# Substitutions at the interface between a nanobody and an archaeal HNH endonuclease

## The starting design and its site

The starting design is a 125-residue nanobody (VHH) that sits against a mostly helical surface of its target, an HNH endonuclease from Archaea. The target sequence may represent a single domain of that protein. Every structure and outcome here is a computed prediction, and none is a laboratory measurement.

Target sequence: MSISLKQLEKAIKKSYCRESCHYKFLWDDKSLPDSAGHCRVVSLIVNDYFGGDILYSNVKGNPKWDHYWNRLDNGKEVDFTMDQFPKNVKFVKFKIISRKDVLSSKRTQKGYRILKKRLFKIL

Starting design: EVQLVESGGGLVEAGGSLRLSCVASGLTPLLVTVAWFRQVPGQEREFVSHINWPRGSTYYADSVKGRFTISRDNAKNAMYLQMNELKPDDTAVYYCAASILSLDDVSDPSNYDFWGQGTQVTVSS

Structure prediction before any mutation:
Amino acid sequence: MSISLKQLEKAIKKSYCRESCHYKFLWDDKSLPDSAGHCRVVSLIVNDYFGGDILYSNVKGNPKWDHYWNRLDNGKEVDFTMDQFPKNVKFVKFKIISRKDVLSSKRTQKGYRILKKRLFKIL
Amino acid sequence: EVQLVESGGGLVEAGGSLRLSCVASGLTPLLVTVAWFRQVPGQEREFVSHINWPRGSTYYADSVKGRFTISRDNAKNAMYLQMNELKPDDTAVYYCAASILSLDDVSDPSNYDFWGQGTQVTVSS
Repeated sequence: MSISLKQLEKAIKKSYCRESCHYKFLWDDKSLPDSAGHCRVVSLIVNDYFGGDILYSNVKGNPKWDHYWNRLDNGKEVDFTMDQFPKNVKFVKFKIISRKDVLSSKRTQKGYRILKKRLFKIL
Repeated sequence: EVQLVESGGGLVEAGGSLRLSCVASGLTPLLVTVAWFRQVPGQEREFVSHINWPRGSTYYADSVKGRFTISRDNAKNAMYLQMNELKPDDTAVYYCAASILSLDDVSDPSNYDFWGQGTQVTVSS
């Protein structure tokens, strides 16, 4: 028995919380969706079940605005946190980033554990 | 919850073989790291082998490499440990353990969320 991408996306959307968000000010901003501040953690969770590459970029013209998402082994890109961006968003050329590098910060490690625990309780 | 139940332990002569089973039930689609540990009374649990539950990649402690094979049956939610060329030093209680996380240190028992009750393996000389 394995989880589908659709099941995972639905469960992740129900799991977001302030404690799993990378920056608390993003969570507290009511104009942003719950996915904001979660792209690192979500990319790790997708990678857990589906493998592939974790992709890294930033918004064109805004190098402080990072984005992480996934490319599966069949070339399909998966991005459950894309809704945090305006429709016309553009990104610079992406890089492949290792799982170790994404997990290099304690904040990301903590968010990963918190979101996974919540995801487990919801399903 | 996830529940893990080991079976397949027993008494076997040195050089013999046994196959251990670990059957998982509950929210098993969320498991990522599933492993075998073993313990001799009075000693700490020793890492034996792990399998990445969704992807199937495997890893073995040096002491068992080449003799033991870990595998998974997805349809049965089961993990197996085929133990060949058994030695008296392999005598222990064998435990199945699992985590919902991809672990940095698969050999540290404190990183695992779920544990079975164990199955005794005794290898006579």

Residues are numbered sequentially along each chain, without an antibody numbering scheme. All three binding loops of the nanobody reach the target. In CDR1, Leu27 and Leu30 lie against target Phe120 and Leu123, Pro29 meets the target's N-terminus, and Val32 touches target Asp48 and Tyr49. In CDR2, Pro54 rests on target Tyr49 and Arg55 on target Gly51. In CDR3, Ile100, Leu101 and Ser102 run along the target helix bearing Tyr112 and Lys116. Binder Phe114, also in CDR3, and framework residue Val2 both contact target Phe120.

## CDR1 and CDR3 along the target's C-terminal helix

Leu30→Ile alters a CDR1 residue whose side chain touches target Leu119, Phe120 and Leu123 and whose backbone hydrogen-bonds to target Tyr49. Predicted binding under this substitution is severely impaired, and the starting design is retained. The variant cannot be placed on the target with confidence, so its contacts are unknown. Isoleucine matches leucine in size and hydrophobicity but branches at the β-carbon, next to the backbone, which suggests that this site is sensitive to shape.

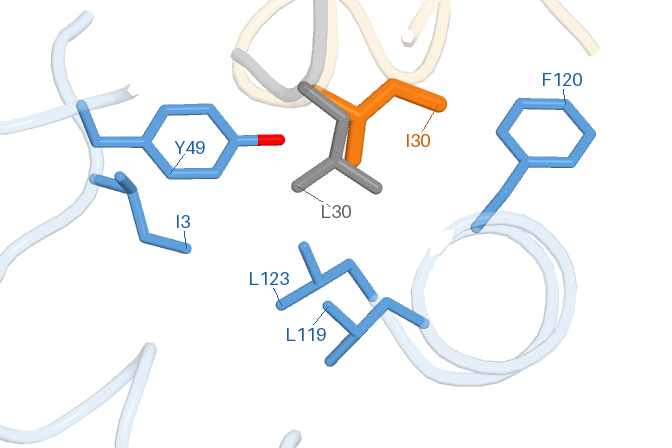
Leu30→Ile is shown with the old side chain in gray, the new one in orange, and target residues including Tyr49, Leu119, Phe120 and Leu123 in blue. In every panel, a dashed line is a polar contact in that particular model; a bond that most other predictions lack is treated as absent in the text.

Ser102→Ala removes the hydroxyl from a CDR3 residue that makes a backbone hydrogen bond to target Tyr112. Applied to the starting design, it is predicted to favor binding, and the variant becomes the best design so far, with Ala102 carried forward. The hydrogen bond persists, since it does not require the serine side chain. The unchanged contacts do not explain the gain, although a methyl group may be easier to shield from water than a hydroxyl with no partner on the target.

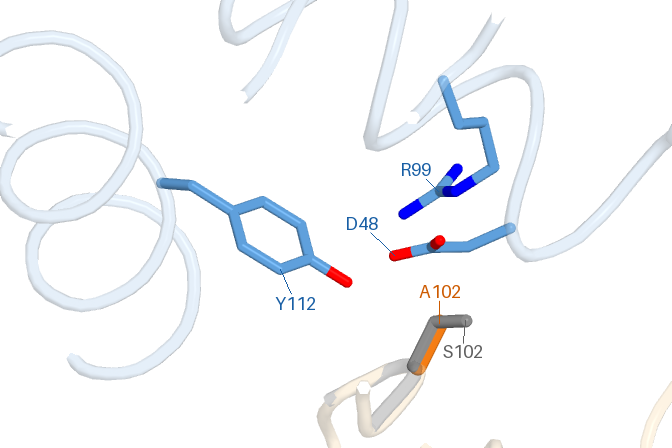
Ser102→Ala is shown with target Asp48, Arg99 and Tyr112.

Ile100→Trp enlarges a CDR3 residue that lies against target Lys116 and Phe120 and hydrogen-bonds to that lysine through its backbone. The prediction is sharply reduced binding relative to the best design so far, so Ile100 stays. No reliable bound arrangement emerges. The indole ring is probably too bulky for the space beside these target residues, and accommodating it could pull the backbone away from its hydrogen bond.

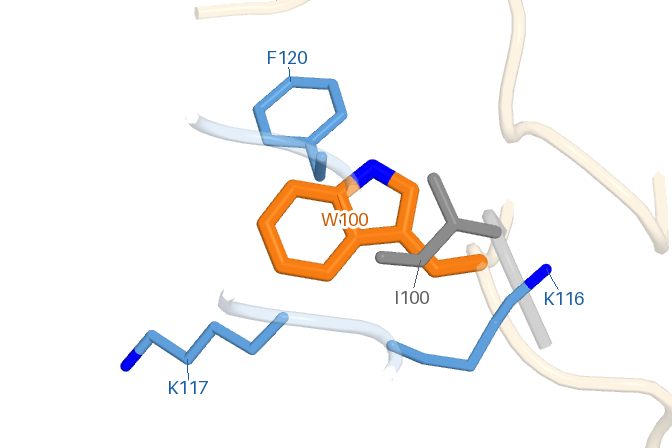
Ile100→Trp is shown with target Lys116, Lys117 and Phe120.

Leu30→Gln puts an amide where the binder's leucine meets target Leu119, Phe120 and Leu123. The predicted outcome is a large loss of affinity, and the substitution is dropped. The nanobody's position on the target becomes uncertain. Glutamine has no β-branch, but its polar end would give up water for a patch offering few hydrogen-bond partners. Position 30 thus appears to need hydrophobic character as well as a suitable shape.

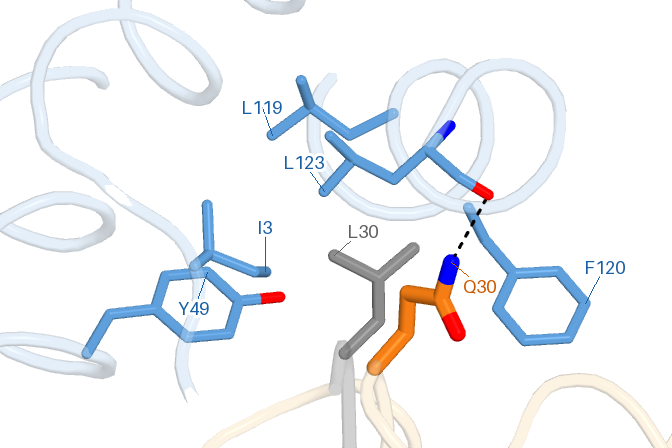
Leu30→Gln is shown with target Tyr49, Leu119, Phe120 and Leu123.

Phe114→Asn replaces the CDR3 ring that contacts target Phe120 with a short polar side chain. The change is estimated to diminish binding greatly, and Phe114 is kept. The modelled complex is too uncertain to assign new contacts. Binder Val2, Leu27, Leu30 and Ile100 also surround target Phe120, so removing the ring plausibly opens one side of a shared hydrophobic cluster.

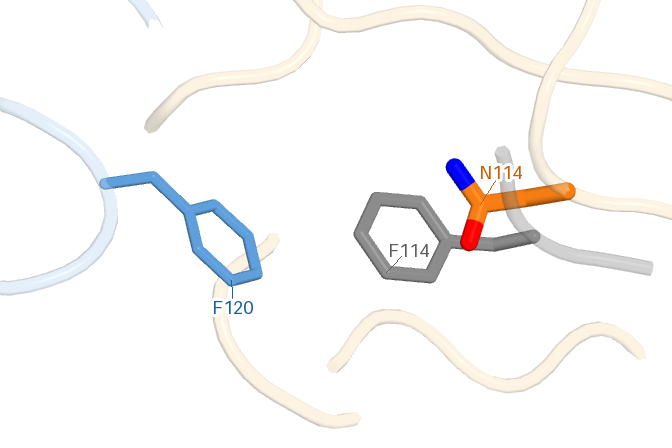
Phe114→Asn is shown with target Phe120.

Phe114→Gln exchanges the same ring, beside target Phe120, for an amide one methylene longer than asparagine. Computed binding is strongly impaired, leaving the best design so far unchanged. Again there is no dependable placement of the binder. The added reach apparently cannot make up for the loss of a broad, nonpolar ring face.

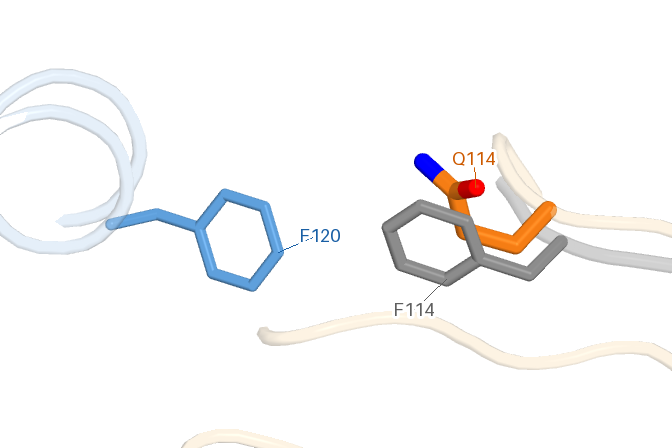
Phe114→Gln is shown with target Phe120.

## CDR2 and CDR1 around target Tyr49 and the N-terminus

Arg55→Ile removes a positive charge from CDR2. In the best design so far, this arginine touches target Phe50 and Gly51 and forms a salt bridge with target Asp73. Applied to that design, the substitution is predicted to be roughly neutral for binding and is not adopted. Ile55 keeps the contact with Phe50 but loses both Gly51 and the salt bridge. The ion pair may contribute little, as is common near solvent, or nonpolar contact may offset its loss.

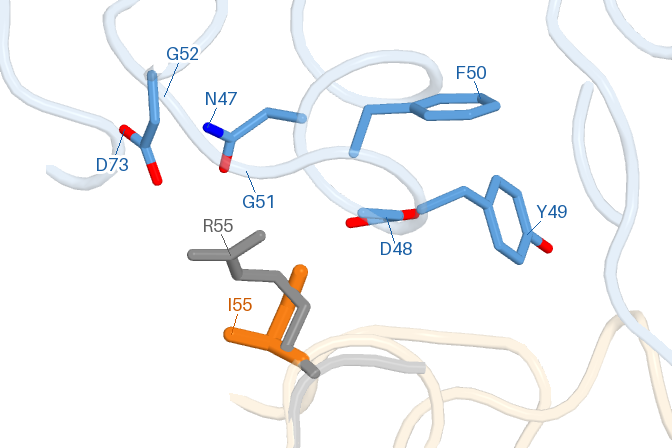
Arg55→Ile is shown with target residues including Phe50, Gly51 and Asp73.

Leu30→Val shortens the binder side chain that reaches target Leu119, Phe120 and Leu123. The prediction is much weaker binding, and leucine remains. The variant has no well-defined position on the target. Valine shares isoleucine's β-branch and has less reach, so the likeliest reading of the isoleucine, glutamine and valine results is that this patch suits a nonpolar side chain that forks farther from the backbone.

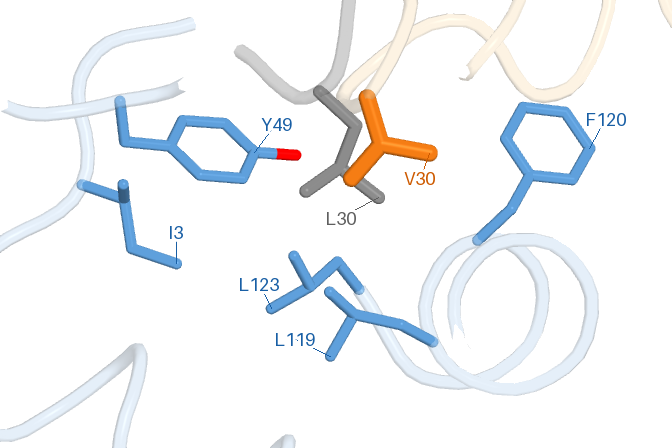
Leu30→Val is shown with target Tyr49, Leu119, Phe120 and Leu123.

Pro29→Tyr introduces an aromatic side chain where CDR1 meets target Met1 and Ser2. The expected outcome is essentially no change in affinity, and the best design so far keeps its proline. Tyr29 touches target Ser2 and Ile3, shifting the contact along the chain. Chain ends are often adaptable, which may let this part of the interface trade one contact for another at little cost.

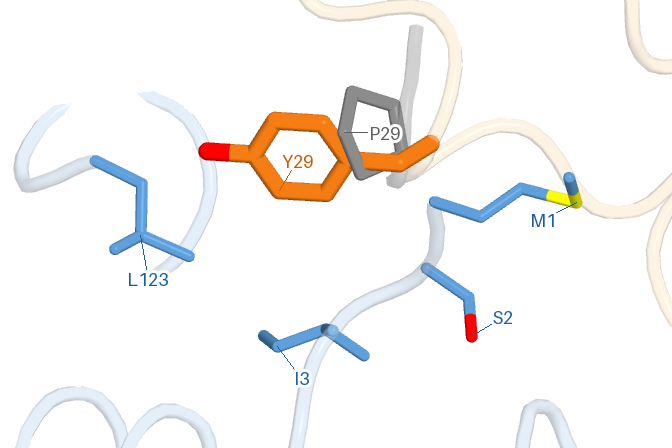
Pro29→Tyr is shown with target Met1, Ser2, Ile3 and Leu123.

## The three loops across the Tyr49 and Lys116 surfaces

Leu101→Ile moves the branch point of a CDR3 side chain that rests against target Tyr112, Arg113 and Lys116. It is estimated to diminish binding substantially and is discarded. No trustworthy complex is available to show new contacts. Leucine probably fits against the tyrosine ring and the hydrocarbon stems of the two basic residues in a way that a β-branched isomer cannot reproduce.

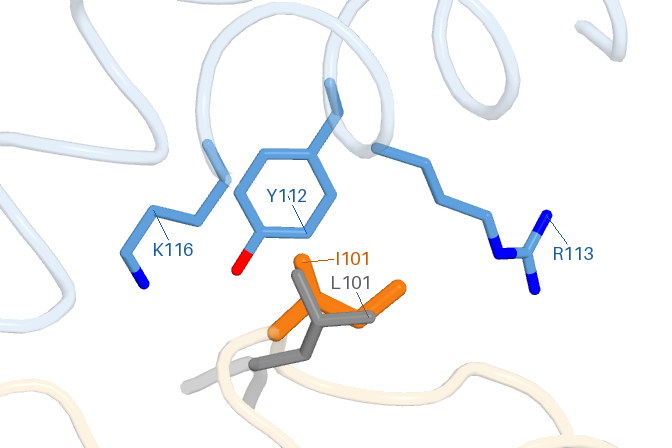
Leu101→Ile is shown with target Tyr112, Arg113 and Lys116.

Leu31→Pro changes a CDR1 residue that only grazes target Tyr49. Modelled binding is severely impaired, so Leu31 is retained. The binding geometry is left unresolved, and losing so marginal a contact is unlikely to account for that. Proline restricts the backbone and removes its amide hydrogen, so it may distort the loop that presents the neighboring Leu30 and Val32.

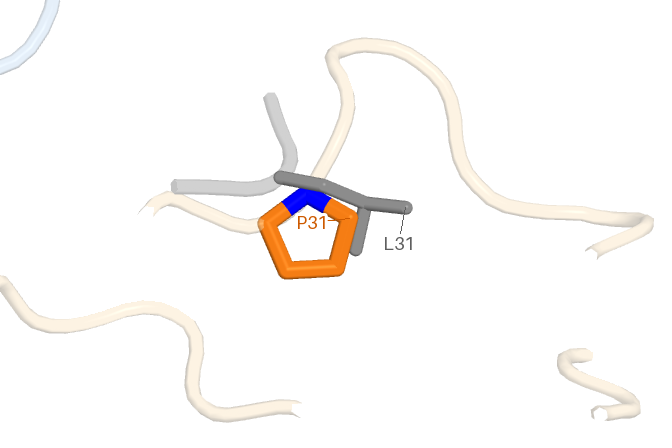
The Leu31→Pro substitution in the binder is shown in close-up.

Pro54→Glu places a flexible acidic residue where the CDR2 proline sits against target Tyr49. Applied to the best design so far, it is predicted to disfavor binding strongly and is not kept. The variant's own contacts cannot be established with confidence. Proline rings pair well with aromatic faces and stiffen loops, and glutamate may forfeit both benefits. Repulsion from nearby target Asp48 could add to the cost.

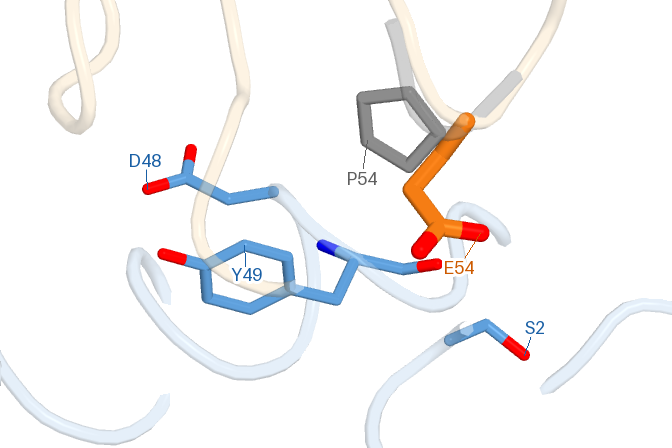
Pro54→Glu is laid onto the earlier design's pose, with target Ser2, Asp48 and Tyr49.

Phe114→Val substitutes a small aliphatic group for the binder ring next to target Phe120. The prediction is greatly reduced binding, and phenylalanine stays. Val114 makes no consistent contact with the target, and elsewhere binder Pro29 loses its contact with target Ser2, hinting at a shift in how the nanobody sits. Together with the two amide variants, this suggests that position 114 needs the size or flat face of a ring, and that hydrophobicity alone is insufficient.

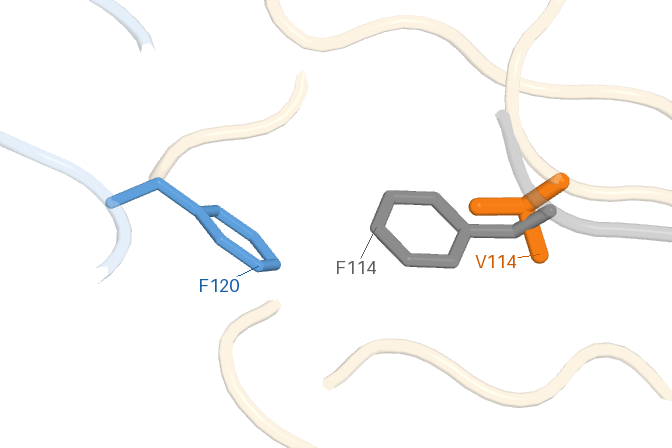
Phe114→Val is shown with target Phe120.

Leu101→Val trims the CDR3 side chain that spans target Tyr112, Arg113 and Lys116. The computed outcome is a large loss of affinity, and the best design so far stands. Val101 still touches Tyr112 and Lys116 but no longer reaches Arg113. Because isoleucine also fares poorly despite matching leucine's size, the shared β-branch may matter as much as the missing carbon.

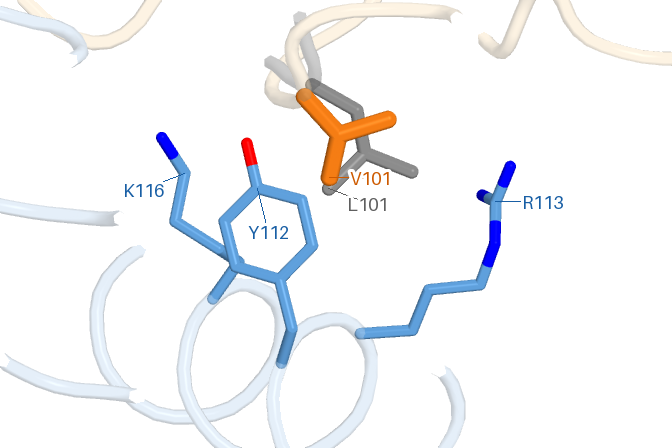
Leu101→Val is shown with target Tyr112, Arg113 and Lys116.

## CDR2 against target Tyr49, Phe50 and Gly51

Arg55→Leu replaces the binder arginine that contacts target Phe50 and Gly51 and pairs with target Asp73. It is estimated to boost binding, and the variant, carrying both Leu55 and Ala102, becomes the best design so far. Leu55 gives up the salt bridge but keeps the contacts with Phe50 and Gly51, whereas isoleucine keeps only Phe50. Charge removal alone therefore seems insufficient. Leucine's shape probably lets it also cover the glycine, where the lack of a side chain leaves the target backbone accessible.

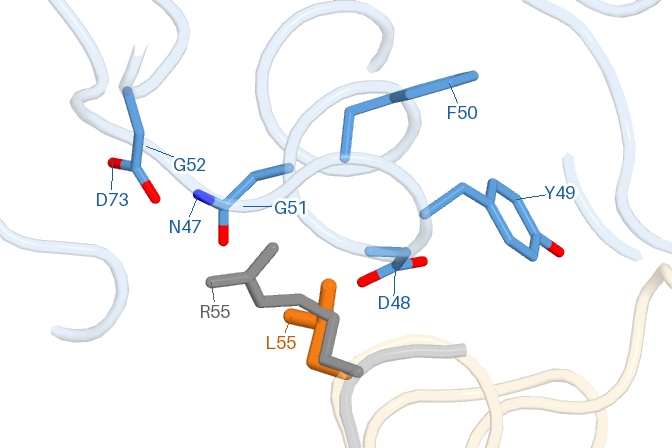
Arg55→Leu is shown with target residues including Phe50, Gly51 and Asp73.

Pro54→Arg, made in this new background, puts a long basic side chain in place of the proline on target Tyr49. Predicted binding is heavily impaired, and Pro54 is retained. Arg54 still touches Tyr49, but the adjacent binder Leu55 loses its contact with target Phe50. Since residues of either charge fare badly at position 54, the common cause is more likely the loss of proline's compact, rigid ring, which may also position its neighbor.

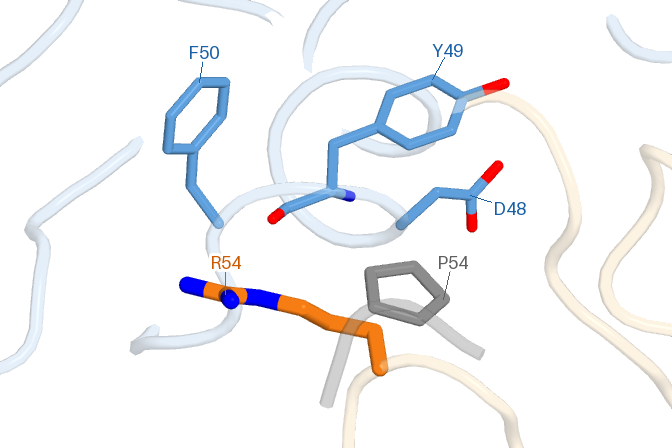
Pro54→Arg is shown with target Asp48, Tyr49 and Phe50.

## The whole interface

The best design overall carries Arg55→Leu + Ser102→Ala. It is predicted to bind far better than the starting design, although confidence in its modelled interface is only moderate.

Final design: EVQLVESGGGLVEAGGSLRLSCVASGLTPLLVTVAWFRQVPGQEREFVSHINWPLGSTYYADSVKGRFTISRDNAKNAMYLQMNELKPDDTAVYYCAASILALDDVSDPSNYDFWGQGTQVTVSS

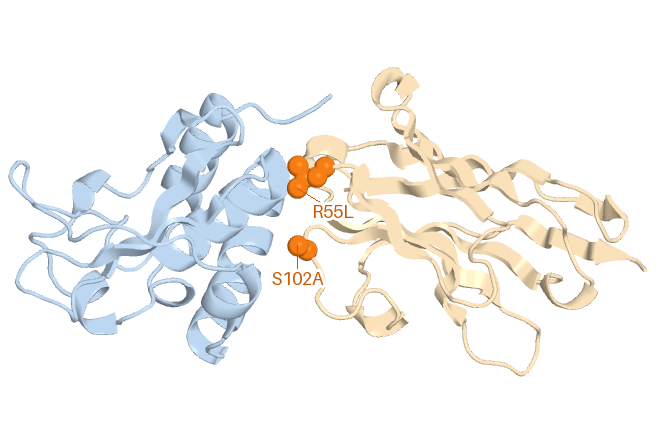
The final complex is shown with the target in pale blue, the binder in pale orange, and the substituted Leu55 and Ala102 side chains as orange spheres.

The predictions favor a binder that surrounds target Phe120 with closely fitted nonpolar side chains, supplied here by Val2, Leu27, Leu30, Ile100 and Phe114. Among the residues tried, they prefer leucine at binder position 30, isoleucine over bulky tryptophan at 100, and an aromatic ring at 114. Farther along the same target helix, they favor leucine at binder position 101 and alanine over serine at 102. Backbone hydrogen bonds from binder residues 30, 100 and 102 reach target Tyr49, Lys116 and Tyr112, respectively.

In CDR2, the predictions favor Pro54 against target Tyr49 and Leu55 over target Phe50 and Gly51, with no need for a salt bridge to target Asp73. Binder position 29 accepts either proline or tyrosine. The changes predicted to be worth avoiding in the binder are β-branched residues at 30 and 101, amides at 30 and 114, a small aliphatic residue at 114, proline at 31, and charged replacements for Pro54. On this surface, predicted binding appears to depend on side-chain shape and loop geometry as well as on hydrophobicity.